A serine at the head of a helix marks this site on HPr, a phosphocarrier protein that Bacillota regulate by phosphorylating that residue. The binder is an antibody Fv.

Target sequence: MVEEKVIIVNDEGLHARPAARYLQEAIKYQCDITLIKDNVEYDGKSILSILSMGAFKGSEITIRCNGDDEKAALENLKDFIENELH

Starting design: VH: QVQLVQSGAEVKKPGASVKVSCKASGYNAINADFHWVRQAPGQGLEWMGRIYRFVPDPKYAPRLQDRVTMTRDTSTSTVYMELSSLRSEDTAVYYCARQGGDSMEYWGQGTTVTVSS VL: DVVMTQSPLSLPVTLGQPASISCKSSQSLLVDDDINLLNWFQQRPGQSPRRLIYWASDRSSGVPDRFSGSGSGTDFTLKISRVEAEDVGVYYCMQSLEAPHTFGQGTRLEIK

The serine is Ser46. Target residues carry no prefix, H: and L: mark the heavy and light chains, and numbering runs sequentially along each chain. Every structure and outcome here comes from computational prediction, with nothing measured in a lab. Each round is compared with the reference, the best design so far, and its mutations carry forward only if it ranks better.

## Round 1: L:Asp34

In CDR-L1, the mutation is L:aspartate 34 to glutamate. The aspartate only grazes Ala16, Arg17 and Ala20. The variant ranks better and becomes the reference. Glutamate rests against these residues, probably because its extra methylene gives it the reach.

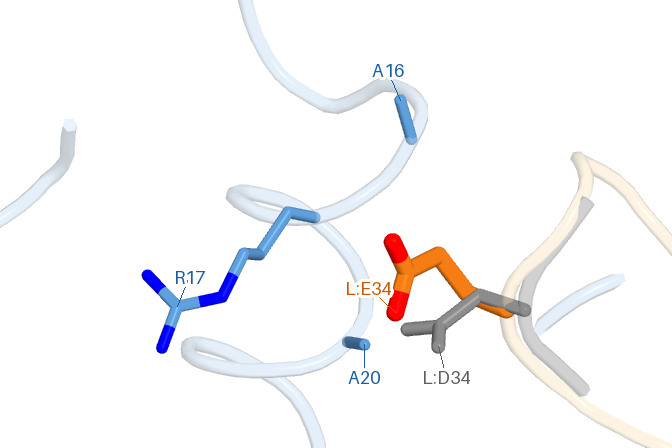
L:aspartate 34 to glutamate beside Ala16, Arg17 and Ala20, with the old side chain gray, the new one orange and target residues blue. Each close-up shows one of several predicted models, with close polar atoms joined by dashes; the text goes by what most predictions agree on, which may be fewer bonds.

## Round 2: H:Asp102

H:aspartate 102 to threonine replaces a CDR-H3 residue that sits against Ser46, hydrogen bonding to it and to the Ile47 backbone. This ranks far worse, and no reliable complex is predicted. Exposed backbone amides at a helix start favor negative charge, which likely explains why neutral threonine is a poor substitute.

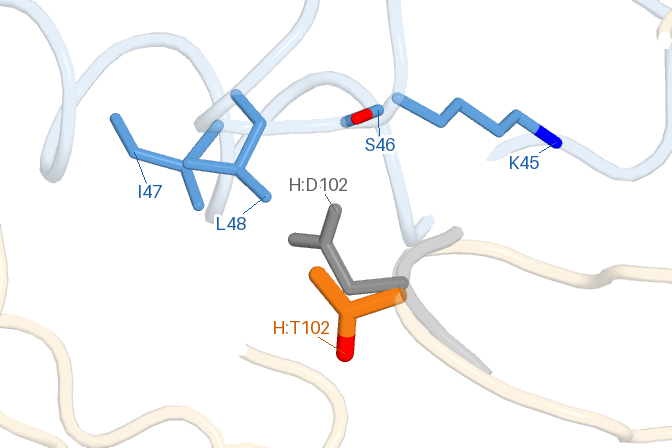
H:aspartate 102 to threonine, overlaid on the earlier pose near Ser46, Ile47 and Leu48.

## Round 3: H:Gly100

H:glycine 100 to histidine adds a side chain where CDR-H3 has no stable target contact. The design ranks far better and takes over as reference. Histidine lies against Ile27 and Lys45 and hydrogen bonds to the lysine, while L:Trp55 gains contact with Gln24. It may fill a gap or steady the loop.

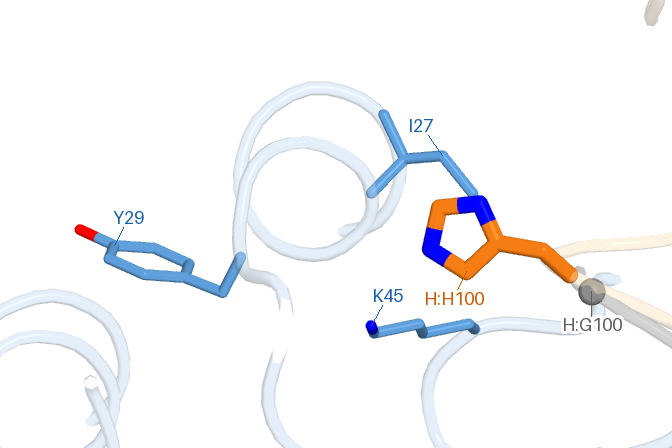
H:glycine 100 to histidine, with Ile27, Tyr29 and Lys45.

## Round 4: H:Asp102, L:Ile35, L:Asp58

This round combines H:aspartate 102 to arginine, L:isoleucine 35 to valine and L:aspartate 58 to asparagine. The old residues respectively hydrogen bond to Ser46 and the Ile47 backbone, cover Ala20 and Ile47, and hydrogen bond to Gln24. The combination ranks far worse. Its placement on HPr is uncertain; charge reversal at H:102 is a plausible cause, though not isolated.

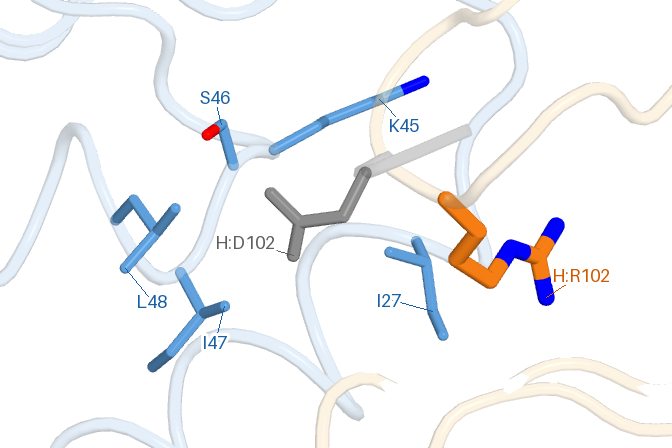
H:aspartate 102 to arginine near Lys45, Ser46 and Ile47.

## Round 5: L:Trp55

L:tryptophan 55 to glutamine changes a CDR-L2 ring lying across Leu23, Gln24 and Ile27. The result ranks far worse. Glutamine merely brushes Leu23 and Ile47, and CDR-L1 loses some packing against Ala20 and Leu48. This helix face seems to need a broad nonpolar partner.

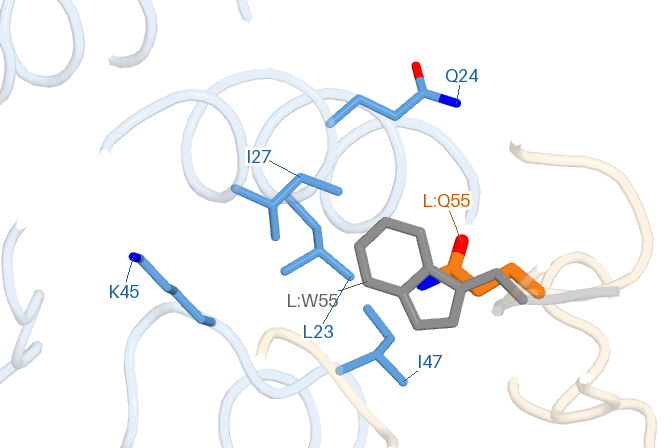
L:tryptophan 55 to glutamine, with Leu23, Gln24, Ile27 and Ile47.

## Round 6: L:Asp58

L:aspartate 58 to threonine alters a hydrogen-bond partner of Gln24. The ranking is about level, so the reference stays. Threonine keeps the bond, suggesting that charge is unnecessary here. H:His100 loses its Ile27 and Lys45 contacts at no evident cost, so these may not fully explain round 3.

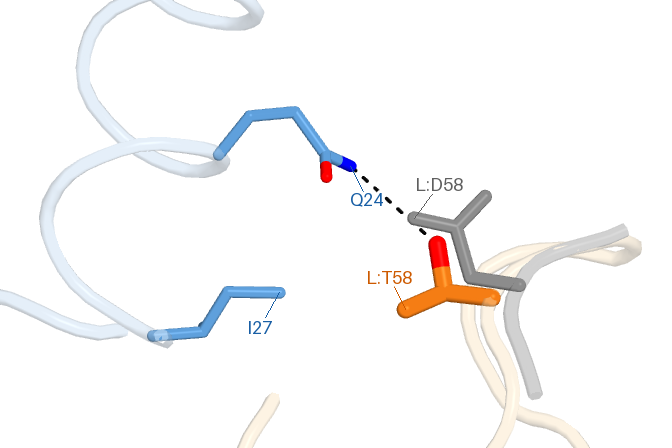
L:aspartate 58 to threonine beside Gln24 and Ile27.

## Round 7: L:Leu37

L:leucine 37 to aspartate puts a charge where leucine meets Ile47 and Leu48. The variant ranks about the same and is set aside. Aspartate hardly reaches either residue, but L:Val31 gains contact with Ile47 and L:Glu34 forms a salt bridge with Arg17, perhaps compensating.

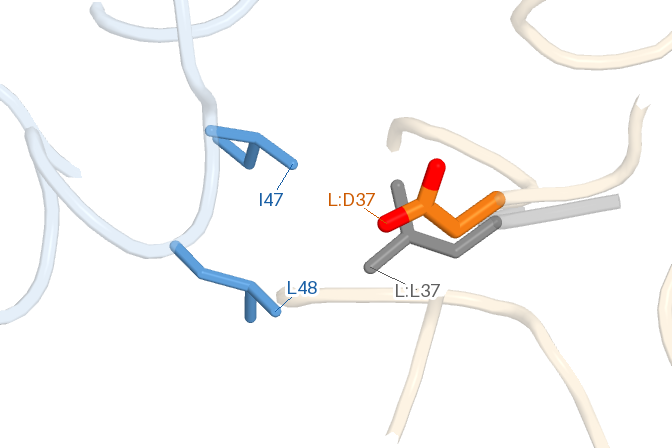
L:leucine 37 to aspartate beside Ile47 and Leu48.

## Round 8: H:Asn28, H:His100, L:Ile35

The mutations are H:asparagine 28 to serine, H:histidine 100 to phenylalanine and L:isoleucine 35 to phenylalanine. Asparagine hydrogen bonds to Asp32, histidine engages Ile27 and Lys45, and isoleucine covers Ala20 and Ile47. Together the changes rank far worse.

Serine keeps its bond, and H:Phe100 keeps the packing without the Lys45 hydrogen bond. L:Phe35 spreads onto Ala19 and Leu23 while other light-chain contacts fall away. Either the lost bond or crowding could be responsible.

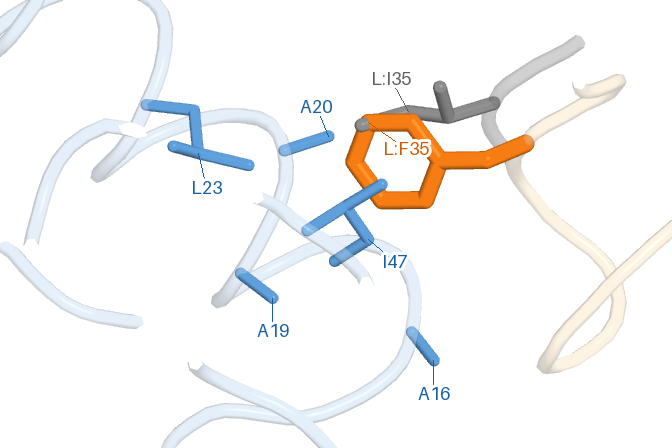
L:isoleucine 35 to phenylalanine among Ala19, Ala20, Leu23 and Ile47.

## Round 9: L:Asp32

L:aspartate 32 to valine replaces a residue that touches Ala16 and Leu51 and hydrogen bonds to the Ala16 backbone. It ranks worse. Valine retains the packing and adds Ile47, but cannot make the bond, and L:Val31, L:Glu34 and L:Asp58 also lose contacts. The polar anchor probably helps position the loop.

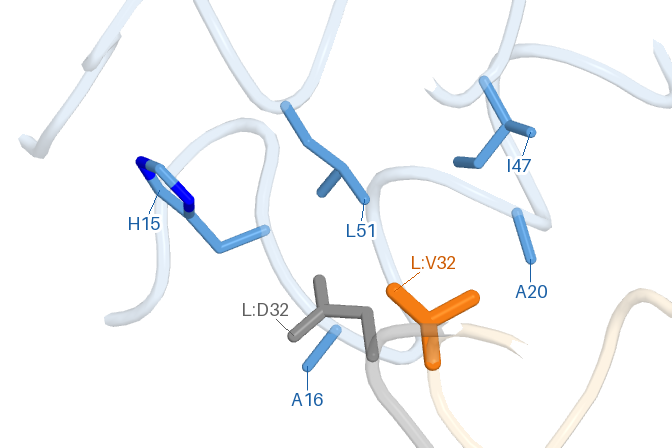
L:aspartate 32 to valine, with Ala16, Ile47 and Leu51.

## Round 10: H:Gly101

H:glycine 101 to glutamate changes a residue that skims Ile27, Asp43, Lys45 and Ser46. The design ranks far worse. Glutamate makes only glancing contact with Ile27 and Lys45, while H:His100 slips off Ile27 and L:Trp55 off Gln24. There may be too little room for a long, charged side chain.

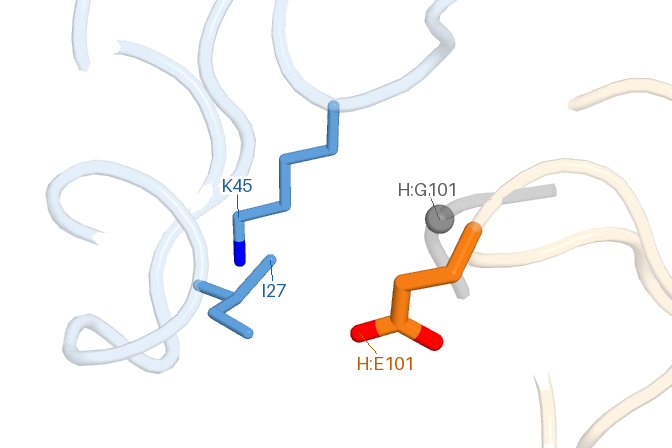
H:glycine 101 to glutamate near Ile27 and Lys45.

## Round 11: H:Arg53, H:Phe54, L:Ile35

H:arginine 53 to serine and H:phenylalanine 54 to tyrosine, both in CDR-H2, accompany L:isoleucine 35 to valine. Arginine hydrogen bonds to Thr34, phenylalanine lies on the strand residues Thr34, Glu41, Tyr42 and Asp43, and isoleucine meets Ala20 and Ile47. This set ranks far worse. Serine has no lasting contact, tyrosine keeps only Glu41 and valine only Ile47, so the losses may add up.

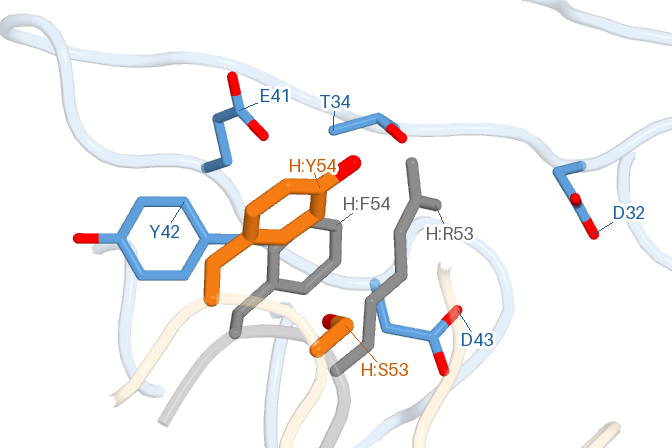
H:phenylalanine 54 to tyrosine and H:arginine 53 to serine, with Asp32, Thr34 and Glu41.

## Round 12: H:Tyr27, H:Phe54, H:Asp102

H:tyrosine 27 to leucine joins H:phenylalanine 54 to leucine and H:aspartate 102 to lysine. The CDR-H1 tyrosine hydrogen bonds to Asn66 and covers it and Gly67; phenylalanine lies on the strands, and aspartate holds Ser46 and the Ile47 backbone. The variant ranks far worse, with no dependable arrangement predicted. Losing the aspartate might suffice, as in round 2, but the missing rings could contribute.

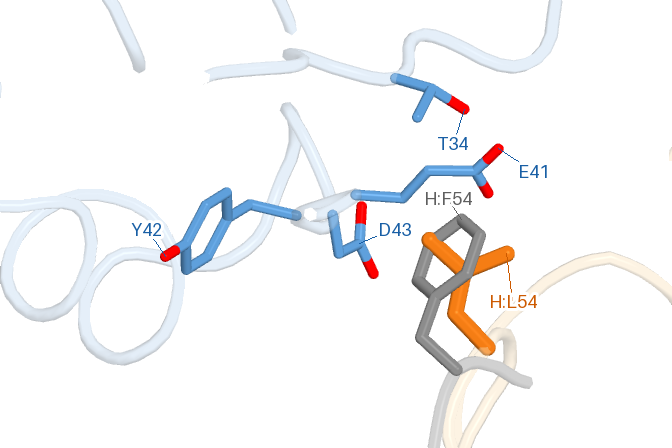
H:phenylalanine 54 to leucine, with Thr34, Glu41, Tyr42 and Asp43.

## Round 13: H:Val55, L:Leu37, L:Asp58

Here H:valine 55 to arginine comes with L:leucine 37 to isoleucine and L:aspartate 58 to threonine. Valine has no consistent target contact, leucine meets Ile47 and Leu48, and aspartate hydrogen bonds to Gln24. The design ranks better, and all three mutations enter the reference.

H:Arg55 finds no steady partner, L:Ile37 touches only lightly, and L:Thr58 keeps the bond. Elsewhere, H:Asp102 adds a hydrogen bond to the Leu48 backbone and L:Leu97 settles against Leu48. H:Arg53 leaves Thr34 to replace H:Arg98 in a salt bridge with Asp32, and H:Phe54 loses Asp43. The gain may reflect this resettling, with no single mutation shown to cause it.

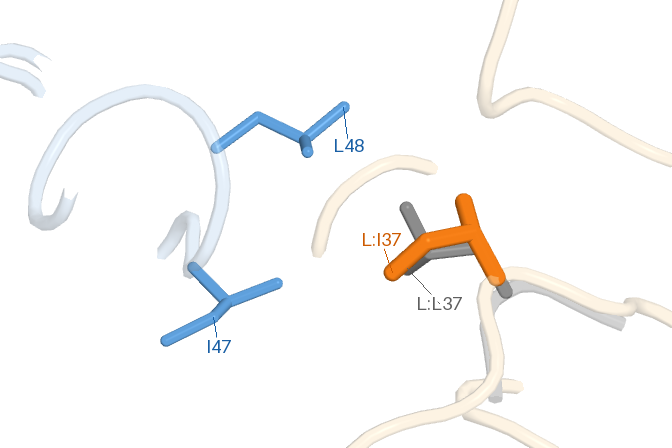
L:leucine 37 to isoleucine beside Ile47 and Leu48.

## Round 14: L:Glu34

L:glutamate 34 to aspartate shortens a side chain resting on Ala16 and Arg17. The reversal ranks worse. Aspartate again only grazes them and Ala20, supporting the idea that reach matters here.

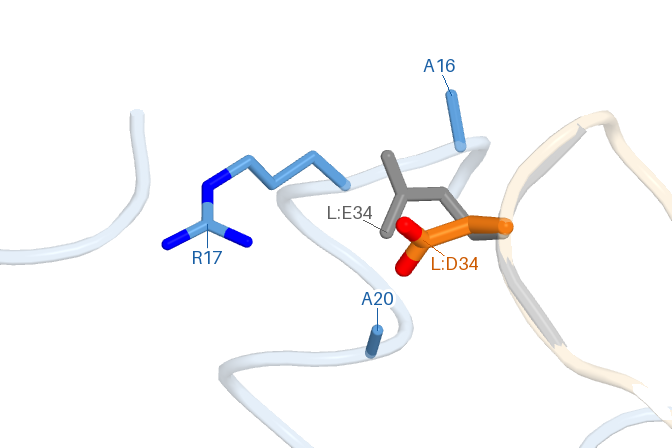
L:glutamate 34 to aspartate, with Ala16, Arg17 and Ala20.

## Round 15: L:Leu97

In CDR-L3, L:leucine 97 to glutamate replaces a packing partner of Leu48. The ranking is essentially unchanged, and leucine stays. Glutamate scarcely meets Leu48, suggesting that this contact is dispensable.

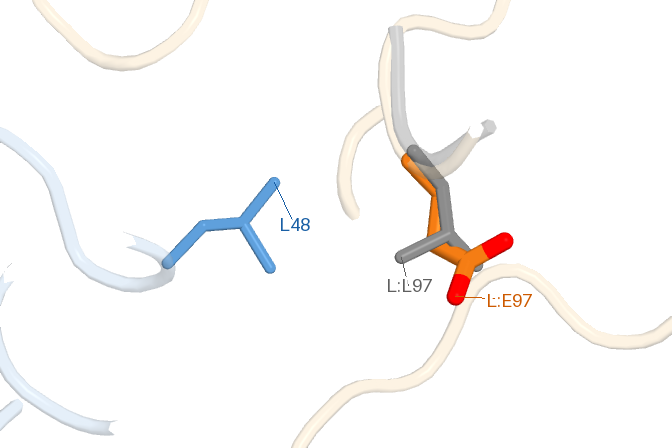
L:leucine 97 to glutamate beside Leu48.

## Round 16: H:Gln99, L:Ile37, L:Tyr54

The mutations are H:glutamine 99 to arginine, L:isoleucine 37 to tryptophan and, in the framework, L:tyrosine 54 to leucine. Glutamine lightly touches Asp43, isoleucine Ile47 and Leu48, and tyrosine Ile27. The result ranks far worse.

Arginine forms a salt bridge with Asp43 and a hydrogen bond with Ser46, and both light-chain replacements pack more closely. However, H:Phe54 gives up Thr34, Glu41 and Tyr42 for Asp43. Added bulk may push it off its patch.

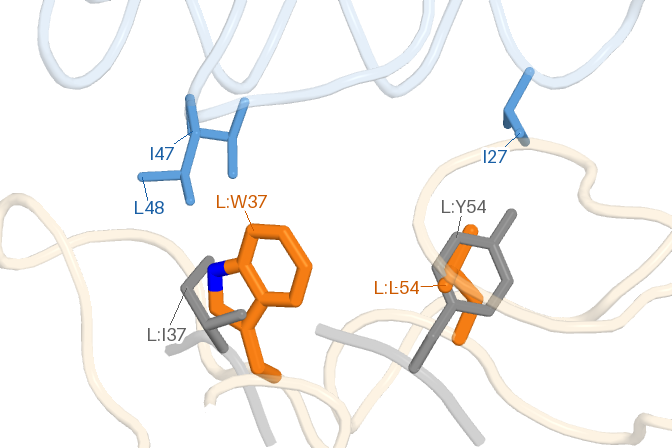
L:isoleucine 37 to tryptophan and L:tyrosine 54 to leucine, with Ile27, Ile47 and Leu48.

## What the predictions favor

The round 13 design is best overall, ranking far better than the start with a confidently predicted interface. It carries H:Arg55, H:His100, L:Glu34, L:Ile37 and L:Thr58.

Final design: VH: QVQLVQSGAEVKKPGASVKVSCKASGYNAINADFHWVRQAPGQGLEWMGRIYRFRPDPKYAPRLQDRVTMTRDTSTSTVYMELSSLRSEDTAVYYCARQHGDSMEYWGQGTTVTVSS VL: DVVMTQSPLSLPVTLGQPASISCKSSQSLLVDDEINILNWFQQRPGQSPRRLIYWASTRSSGVPDRFSGSGSGTDFTLKISRVEAEDVGVYYCMQSLEAPHTFGQGTRLEIK

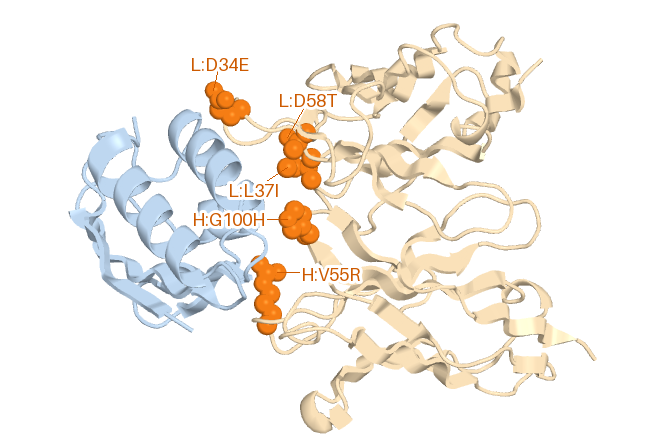
The final complex, with HPr pale blue, the binder pale orange and side chains that differ from the start as orange spheres.

The predictions favor aspartate at H:102 against Ser46 and the adjoining backbone, tiny glycine at H:101, and histidine over glycine at H:100, although its contacts do not persist in the final model. In the light chain, they favor a broad aromatic at L:55 over Leu23 and Ile27, a hydrogen-bonding aspartate at L:32, and glutamate's reach at L:34. Combined mutations give less direct support for keeping H:Tyr27 on Asn66, H:Arg53 and H:Phe54 on the strands, and L:Ile35 on Ala20 and Ile47.

L:37, L:58 and L:97 are more tolerant. The changes to avoid are removing the H:102 carboxylate, putting a long acid at H:101, trading the L:55 ring for a smaller polar group, and adding nonpolar contact at the expense of the L:32 hydrogen bond.